Substitutions in a nanobody designed against tRNA adenosine deaminase

The target is a tRNA adenosine deaminase from Actinomycetota, possibly a single domain of it.

Target sequence: MSYFAAAVARGSSGWTAAELDLAGAADIDEVADRLRDLDSEADVSLLFVESDDAYLAILRLDQGEDLRVFGSDSVFAEESRLGALLLGDIKAPALEIDDVTEPPAPVADDDEPPVTEPDIEPVGDPDLLADLGISAHQLLSLCAHEGLMPADVTAEVCQVIGCGDQVEELRE

Starting nanobody, numbered sequentially rather than by an antibody scheme: QVQLVESGGGLVQAGGSLRLSCAASGSIERYIRMGWYRQAPGKQRELVAAIKSSGKIKYADSVKGRFTLSRDNAKNTVYLQMNSLKPEDTAVYYCNVNIGRSYWGQGTQVTVSS

A model of the two together, with the target as the first chain:
């Protein structure tokens, strides 16, 4: 199982970023502790976990507390130990999925795939980035788009949030 | 959406006991944690006791041995039995459930007089 885990923390001087090591974490609370420890004074801390070019999970802490979790597909929890660690104890976001009235964001690429319903089951709190500029509908649409890999979704989200340069520097 | 209703708070003399209960709307079969936090005047909210879906329970050091967290799955209710209460336990107690985000009750006052 390969994964990329990027943590960002917003302090008084803006966003800082670091890659986070998830090895040996016993449960999601330990993952949250590692995220908190990156900057104990941050007002917002986010963790983006990209797995197998297929799955995205996002964790959020506010002032080191109030853990919020989103997963792009519940299958991640069923197919991998990492997915079970991050998503195994959360419920599906039934209200946002079943009552989406806004159209998905269009893909800018001219080589659009055929229109098909994506076969994913997002879980957790898709609203966790709304105050940072990414509505639940936007997040769900990005995750459901078959032309986007998890890394593409992270890049798009982080560009809107304002931490895109910091996260991209980690990949080099 | 989950709604949480706390009950069982009140005024009690030091050394006494209270039992808090928290009833959740709907069935909650999966959760990161369920339990109780408290906030005394002028202090930050702190964890008192929480249970994970695995059944593992964590207590704050200050309440270990005196407080007992339990859950009635059939009634979707979590309880906090508080024994040997001290004036330092005076706070507003909040029920909390995290199922990918936190839901909070409105709080119930516990006052322990000396």
């Amino acid at each position: 199982m390969s994964y990329f885990a990027a943590a960002v923390a917003r302090g008084s001087s803006g966003w800082t970023a670091a890659e986070l090591d998830l090895a040996g974490a016993a449960d999601i609370d330990e993952v949250a502790d590692r995220l908190r420890d990156l900057d104990s004074e941050a007002d917002v801390s986010l963790l983006f976990v990209e797995s197998d070019d297929a799955y995205l999970a996002i964790l959020r802490l506010d002032q080191g507390e109030d853990l919020r979790v989103f997963g792009s597909d519940s299958v991640f929890a069923e197919e991998s130990r990492l997915g079970a660690l991050l998503l195994g104890d959360i419920k599906a976001p039934a209200l946002e999925i079943d009552d989406v009235t806004e159209p998905p964001a269009p893909v800018a690429d001219d080589d659009e795939p055929p229109v098909t319903e994506p076969d994913i089951e997002p879980v957790g709190d898709p609203d966790l980035l709304a105050d940072l500029g990414i509505s639940a509908h936007q997040l769900l649409s990005l995750c459901a788009h078959e032309g986007l890999m998890p890394a593409d979704v992270t890049a798009e989200v982080c560009q809107v949030i304002g931490c895109g340069d910091q996260v991209e520097e980690l990949r080099e | 959406q989950v709604q949480l209703v706390e009950s069982g708070g009140g005024l009690v003399q030091a050394g006494g006991s209270l039992r808090l209960s928290c009833a959740a709307s709907g069935s909650i079969e999966r959760y990161i944690r369920m339990g109780w936090y408290r906030q005394a005047p002028g202090k930050q909210r702190e964890l008192v006791a929480a249970i994970k879906s695995s059944g593992k329970i964590k207590y704050a050091d200050s309440v270990k041995g005196r407080f007992t967290l339990s859950r009635d799955n059939a009634k979707n209710t979590v309880y906090l039995q508080m024994n040997s209460l001290k004036p330092e336990d005076t706070a507003v107690y909040y029920c909390n459930v995290n199922i990918g985000r936190s839901y909070w009750g409105q709080g119930t006052q516990v006052t322990v007089s000396s």

All structures and binding outcomes here are computed predictions, not laboratory measurements.

Round 1. N98M+G100I alters CDR3 of the nanobody, where Asn98 hydrogen-bonds to the backbone of target Leu67 and Gly100 pairs backbone to backbone with target Val69. Under these substitutions, the interface is predicted to become much weaker, and the starting design remains the current lead. No reliable binding pose emerges. Methionine cannot replace the amide's hydrogen bond, and branched isoleucine may fit poorly beside the paired backbones, but the two effects cannot be separated.

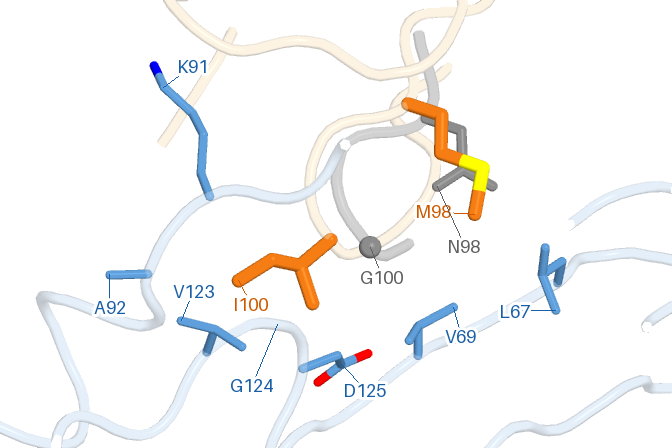
N98M+G100I overlaid on the lead's pose near Leu67 and Val69, with old side chains gray, new ones orange and target residues blue. Here and below, any dashes link polar atoms that lie close in one sampled model; only those that persist from model to model count as bonds in the text.

Round 2. S27D+R30K+K52Y spans CDR1 and CDR2. Ser27 makes a backbone hydrogen bond to target Lys91, Arg30 bonds to the backbone of target Gly88 and rests on Asp89, and Lys52 forms salt bridges with target Asp27 and Asp29. Predicted binding strength seems far lower than for the current lead. The variant has no dependable placement. Tyrosine may be too bulky beside the two aspartates, and lysine may not reproduce the hydrogen bonding of arginine.

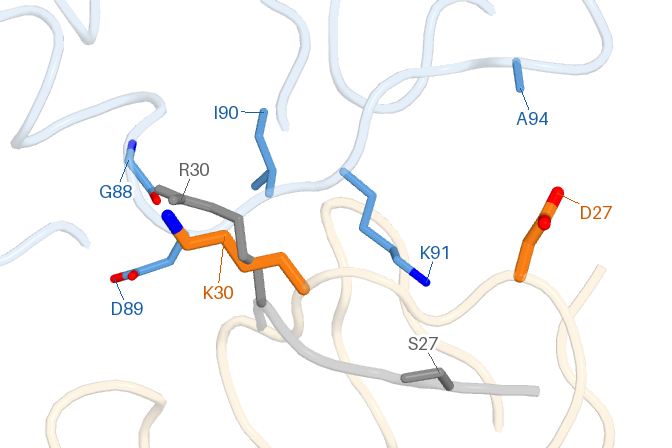
S27D+R30K overlaid on the lead's pose, with target Gly88, Asp89 and Lys91.

Round 3. I32F+I99Q replaces two nanobody isoleucines. Ile32 nestles among target Ile28, Leu67, Asp89 and Ile90, while Ile99 lies against target Lys91; they also make backbone hydrogen bonds to Asp89 and Lys91, respectively. Against the current lead, the variant loses heavily on predicted affinity. Its position on the target is uncertain. One possibility is that a rigid aromatic ring does not fit the largely hydrophobic niche that holds Ile32.

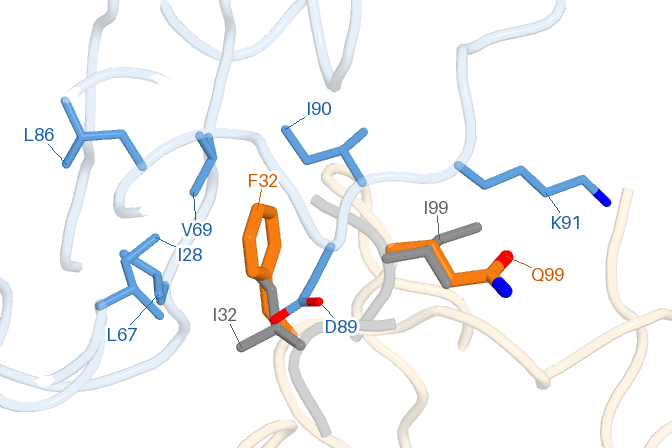
I32F+I99Q, with target Ile28, Leu67, Ile90 and Lys91.

Round 4. R30K+I32D+G100A changes the nanobody residues that meet target Gly88 and Asp89, the niche by Ile28 and Leu67, and the backbone of Val69, respectively. Given these substitutions, predicted binding drops sharply. No convincing complex forms. Asp32 is a plausible culprit, since it would bury a negative charge among hydrophobic side chains and close to target Asp89.

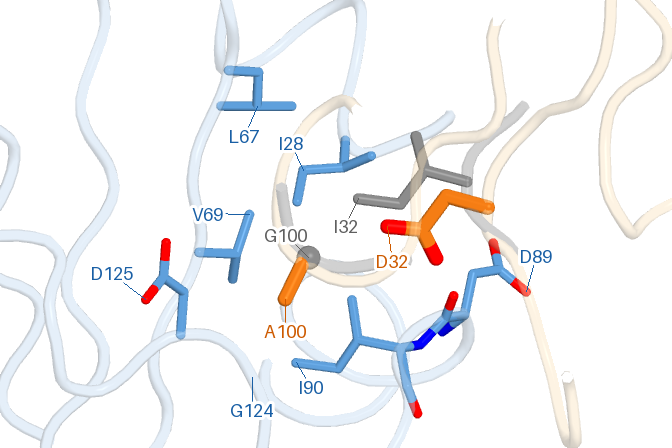
I32D+G100A overlaid on the lead's pose, with target Ile28, Leu67, Val69 and Asp89.

Round 5. Y31K+G100R+S102R introduces three positive charges. Nanobody Tyr31 and Gly100 pair with the backbones of target Asp89 and Val69, and Ser102 only grazes target Asp66. With this set, the interface is expected to become much weaker. The pose is unresolved. Although the target is acidic, added positive charge evidently does not suffice, perhaps because these long, charged side chains disturb the backbone pairing.

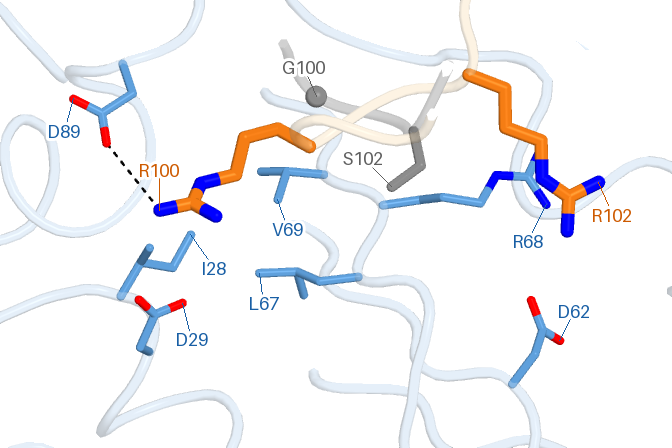
G100R+S102R, with target Asp62, Leu67, Arg68 and Val69.

Round 6. K52S+G100A replaces the nanobody lysine that bridges target Asp27 and Asp29, and the glycine paired with target Val69. Computed binding strength seems higher than for the current lead, and both substitutions are carried forward. Ser52 hydrogen-bonds to Asp27 and packs against Asp29, while neighboring Ser54 gains hydrogen bonds to Asp27. Ala100 keeps the Val69 pairing and adds contact with target Ile90 and Gly124. There are costs: nanobody Tyr31 and Ile32 lose their backbone bonds to Asp89, Arg101 stops packing on target Asp125, and Arg33 approaches the like-charged target Arg36. Plausibly, serine lets CDR2 settle closer while the alanine methyl fills a gap. If so, the failure in round 4 lies with alanine's companions.

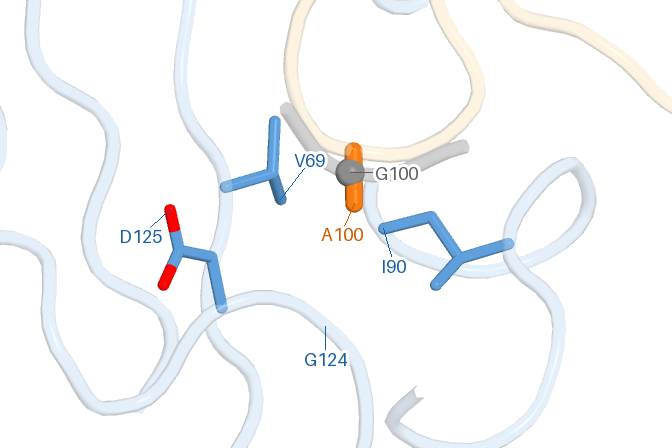
G100A, with target Val69, Ile90, Gly124 and Asp125.

Round 7. Y31R+K56R alters two nanobody residues that only brush target Asp89 and Glu30, respectively. Against the current lead, the variant loses by a wide margin on modelled affinity. It cannot be placed with confidence, which such marginal contacts do not explain. As in round 5, a basic residue replaces the ring at position 31, so that ring may help to shape CDR1.

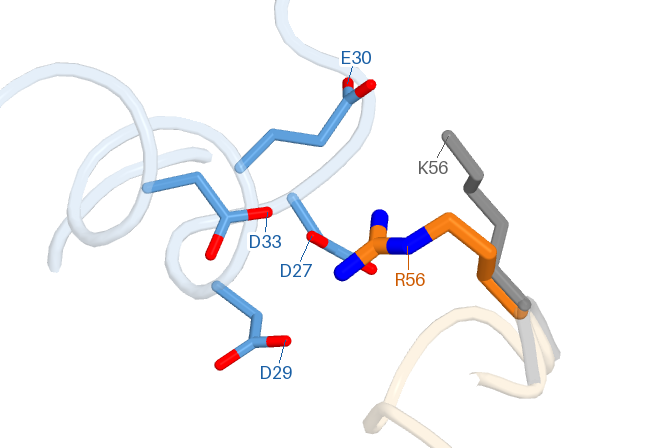
K56R overlaid on the lead's pose, with target Asp27, Asp29, Glu30 and Asp33.

Round 8. S54N+I99G+A100G replaces Ser54, which hydrogen-bonds to target Asp27, together with Ile99 and Ala100, which pack against target Lys91 and against Ile90 and Gly124, respectively. Predicted binding falls steeply. No settled pose is found. Consecutive glycines remove side-chain packing and probably loosen CDR3, while asparagine may not match serine's fit at Asp27.

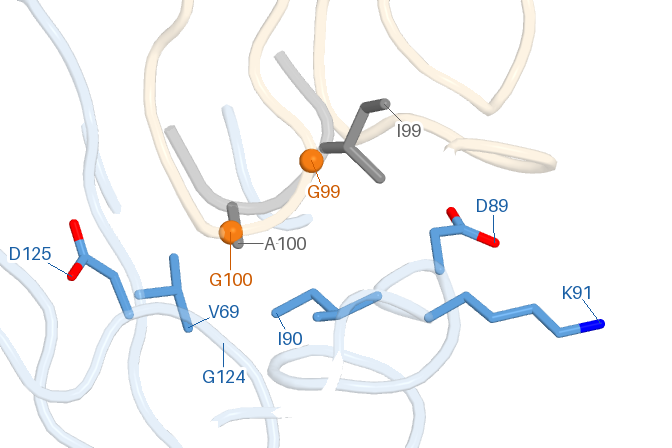
I99G+A100G, with target Val69, Ile90, Lys91 and Gly124.

Round 9. Y31F+S52T makes two conservative changes to the nanobody. Tyr31 has only slight contact with target Asp89, whereas Ser52 hydrogen-bonds to target Asp27 and packs against Asp29. Under this pair, the interface is predicted to become stronger, and the variant becomes the current lead. The new residues make the same contacts as the old, and nanobody Lys58 no longer sits close to target Arg36. Relief of that repulsion may help, as may a threonine that keeps the hydroxyl while restricting motion, but the contacts give no clear explanation.

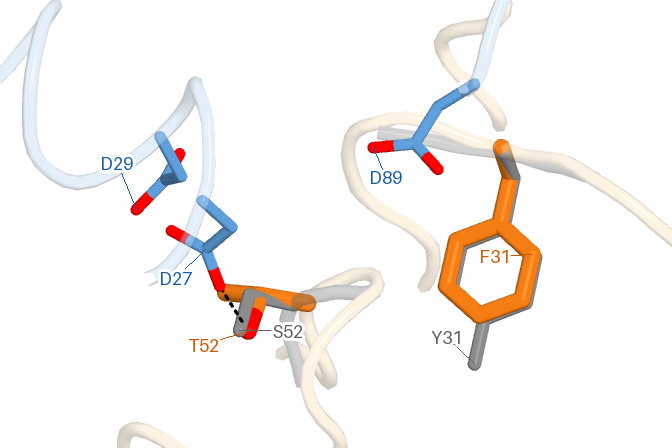
Y31F+S52T, with target Asp27, Asp29 and Asp89.

Round 10. F31R+S54H+K58H replaces Phe31, at the edge of target Asp89; Ser54, bonded to target Asp27; and Lys58, which forms salt bridges with target Asp29 and Asp33. Expected binding strength seems far below that of the current lead. The variant lacks a trustworthy pose. Histidine is mostly uncharged at neutral pH, so it would probably forfeit the salt bridges at 58, and its ring may crowd position 54.

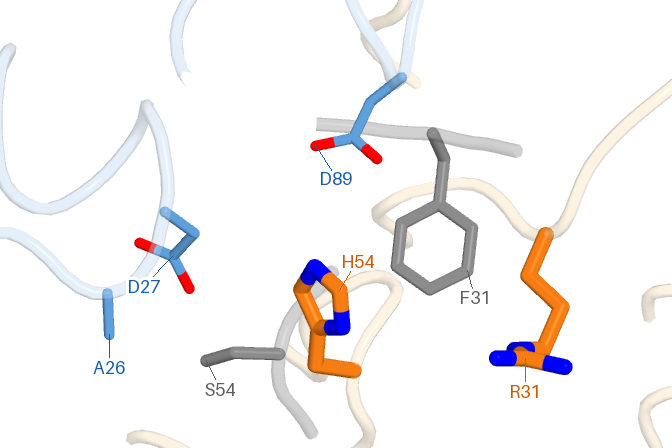
F31R+S54H overlaid on the lead's pose, with target Ala26, Asp27 and Asp89.

Round 11. I32L+T52R+A100G touches all three CDRs. Ile32 packs among target Ile28, Leu67, Val69 and Ile90, Thr52 bonds to target Asp27, and Ala100 rests on target Ile90 and Gly124. Against the current lead, the variant loses substantially on computed affinity. Its placement is ambiguous. It effectively undoes round 6, restoring a long basic residue at 52 and glycine at 100. Since the starting design holds a pose with such residues, leucine's different branching may also matter.

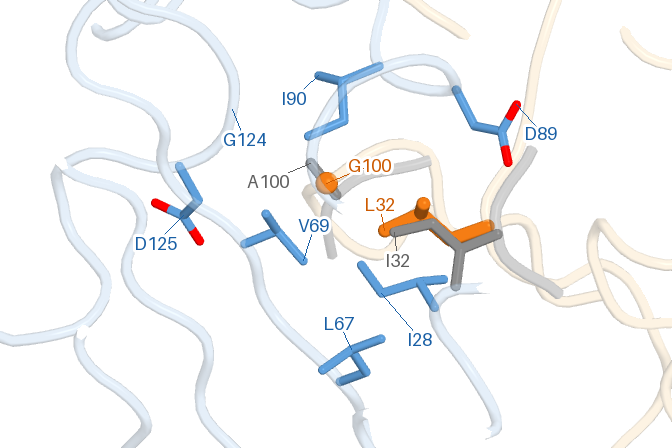
I32L+A100G, with target Ile28, Leu67, Val69 and Ile90.

Round 12. S54K+A100M lengthens two small nanobody side chains, one bonded to target Asp27 and the other lying against target Ile90 and Gly124. Given these substitutions, modelled binding drops markedly. No well-defined complex results. This is another unsuccessful replacement of Ser54, suggesting that its short hydroxyl suits Asp27 better than a flexible positive charge does, although methionine could equally be responsible.

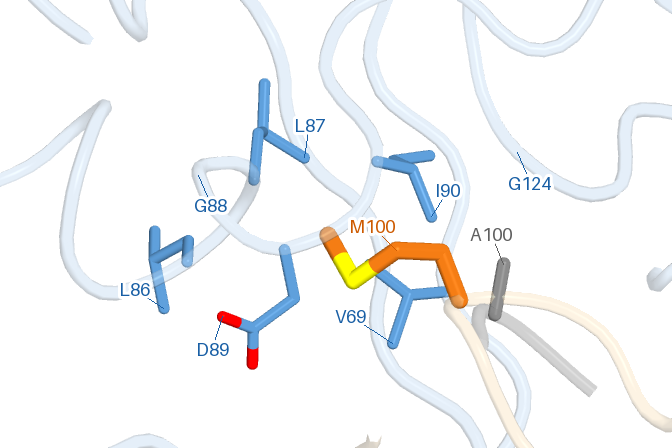
A100M, with target Val69, Leu87, Ile90 and Gly124.

Round 13. R30V+T52V places valine at Arg30, which now rests on target Asp89, and at Thr52, which bonds to target Asp27 and packs against Asp29. With both valines, the interface is predicted to become much weaker. Here a pose survives: Val30 touches Asp89 and Lys91, and Val52 still packs against Asp29 but cannot hydrogen-bond. Nanobody Ser54 also loses its backbone bond to Asp27, and Ile32 its contact with target Leu67. Because valine nearly matches threonine in shape, the missing hydroxyl is a likely cause, though R30V may contribute.

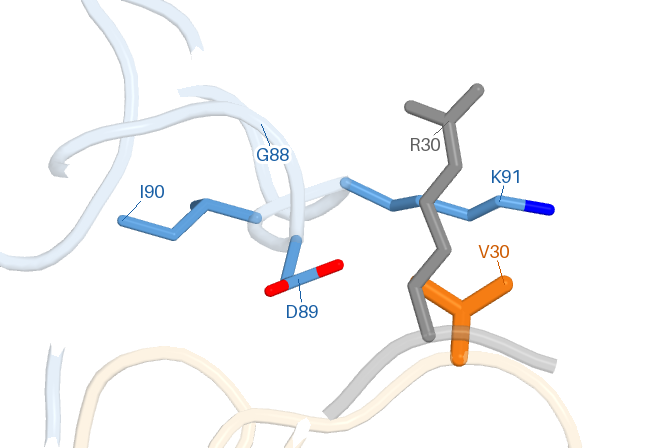
R30V, with target Gly88, Asp89, Ile90 and Lys91.

Round 14. E29Y+R30I changes adjacent CDR1 residues: Glu29, which has no lasting contact with the target, and Arg30, which lies against target Asp89. Predicted binding strength seems much lower than for the current lead. The binding mode is left undetermined. Isoleucine removes a positive charge from beside an aspartate, and tyrosine might reshape the loop.

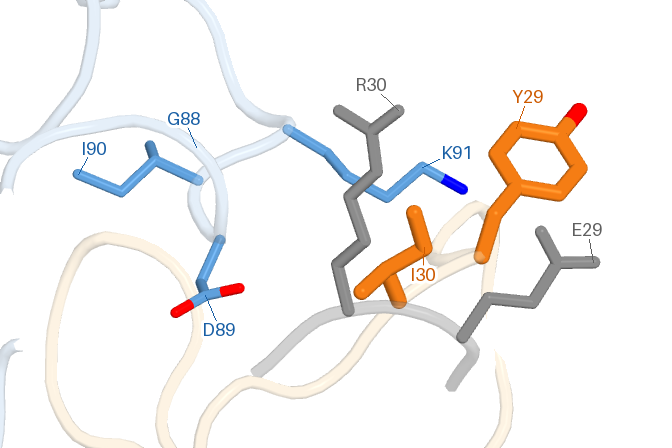
E29Y+R30I overlaid on the lead's pose, with target Gly88, Asp89, Ile90 and Lys91.

Round 15. S27T+M34L+I99Q alters three nanobody residues now making little contact. Ser27 and Met34 have no consistent target partner, and Ile99 only skims target Ile90. Against the current lead, the variant wins on predicted affinity, and all three substitutions are kept. Gln99 packs against target Lys91, where a long polar side chain may be well suited. Thr27 and Leu34 remain out of contact, so any contribution from them is presumably indirect. Glutamine's tolerance here also points toward I32F as the problem in round 3, although the background differs.

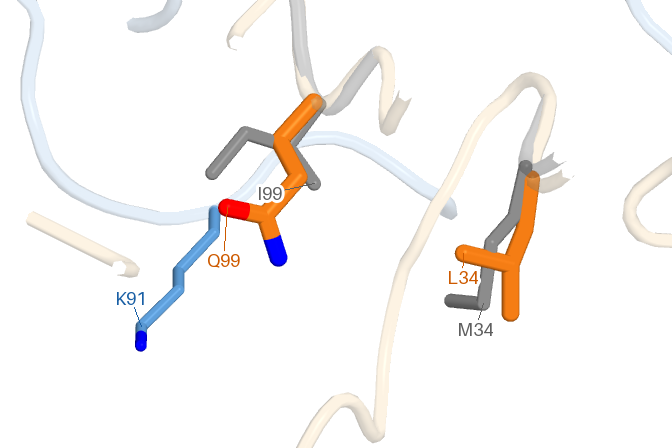
M34L+I99Q, with target Lys91.

Round 16. R30M+K56R+A100Y replaces Arg30, now hydrogen-bonded to the backbone of target Ile90; Lys56, at the fringe of target Glu30; and Ala100, paired with target Val69 and packed against Ile90 and Gly124. Given these substitutions, predicted binding drops, and the current lead stands. Met30 packs against Asp89, Ile90 and Lys91, Arg56 forms salt bridges with Asp27 and Asp29, and Tyr100 keeps alanine's contacts while reaching Asp125. However, the hydrogen bond from position 30 disappears, along with Phe31's backbone bond to Asp89 and Gln99's packing on Lys91. These losses apparently outweigh the gains. The intact pose shows that bulk at 100 is not in itself prohibitive.

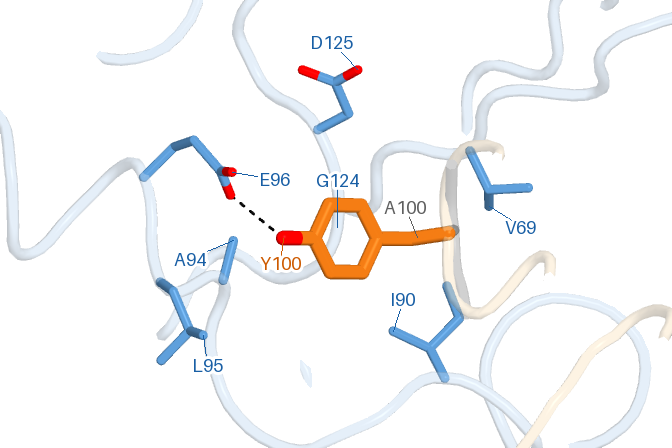
A100Y, with target Val69, Ile90, Gly124 and Asp125.

The best design overall is that of round 15. It differs from the start by S27T+Y31F+M34L+K52T+I99Q+G100A and is predicted to bind far more strongly, with a confidently modelled interface.

Final sequence: QVQLVESGGGLVQAGGSLRLSCAASGTIERFIRLGWYRQAPGKQRELVAAITSSGKIKYADSVKGRFTLSRDNAKNTVYLQMNSLKPEDTAVYYCNVNQARSYWGQGTQVTVSS

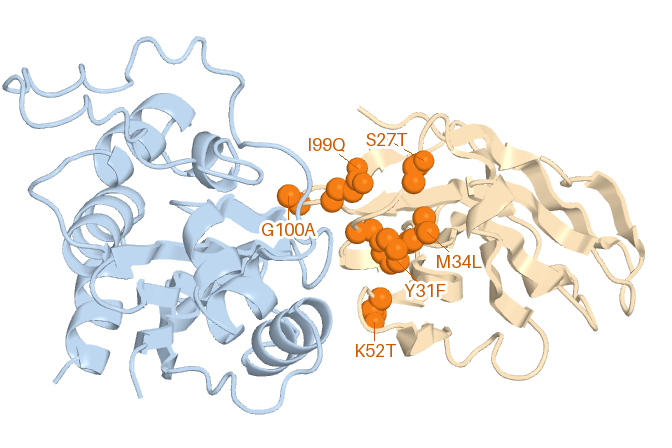
The final complex, with the target pale blue, the nanobody pale orange and side chains that differ from the start as orange spheres.

The predictions favor a binder that meets the target's acidic patch with precise polar contacts: small hydroxyl residues at 52 and 54 for Asp27, and basic Arg33 and Lys58 for Asp29 and, through Lys58, Asp33. Along the target loop from Asp89 to Lys91, they favor arginine at 30, an aromatic residue at 31, serine at 53 and glutamine at 99. Ile32 supplies hydrophobic packing against target Ile28 and Leu67. In CDR3, Asn98 and Ala100 bond to the backbones of target Leu67 and Val69, the alanine methyl rests on Ile90 and Gly124, and Arg101 lies against Asp125.

The predictions disfavor replacing Arg30 or Ile32, placing a basic residue at 31, putting a bulky or purely hydrophobic residue at 52, enlarging Ser54, and exchanging Ala100 for glycine or a larger residue. Extra positive charge is no shortcut, despite the target's acidity. Because every round combines substitutions, these preferences are inferences from recurring patterns rather than isolated effects.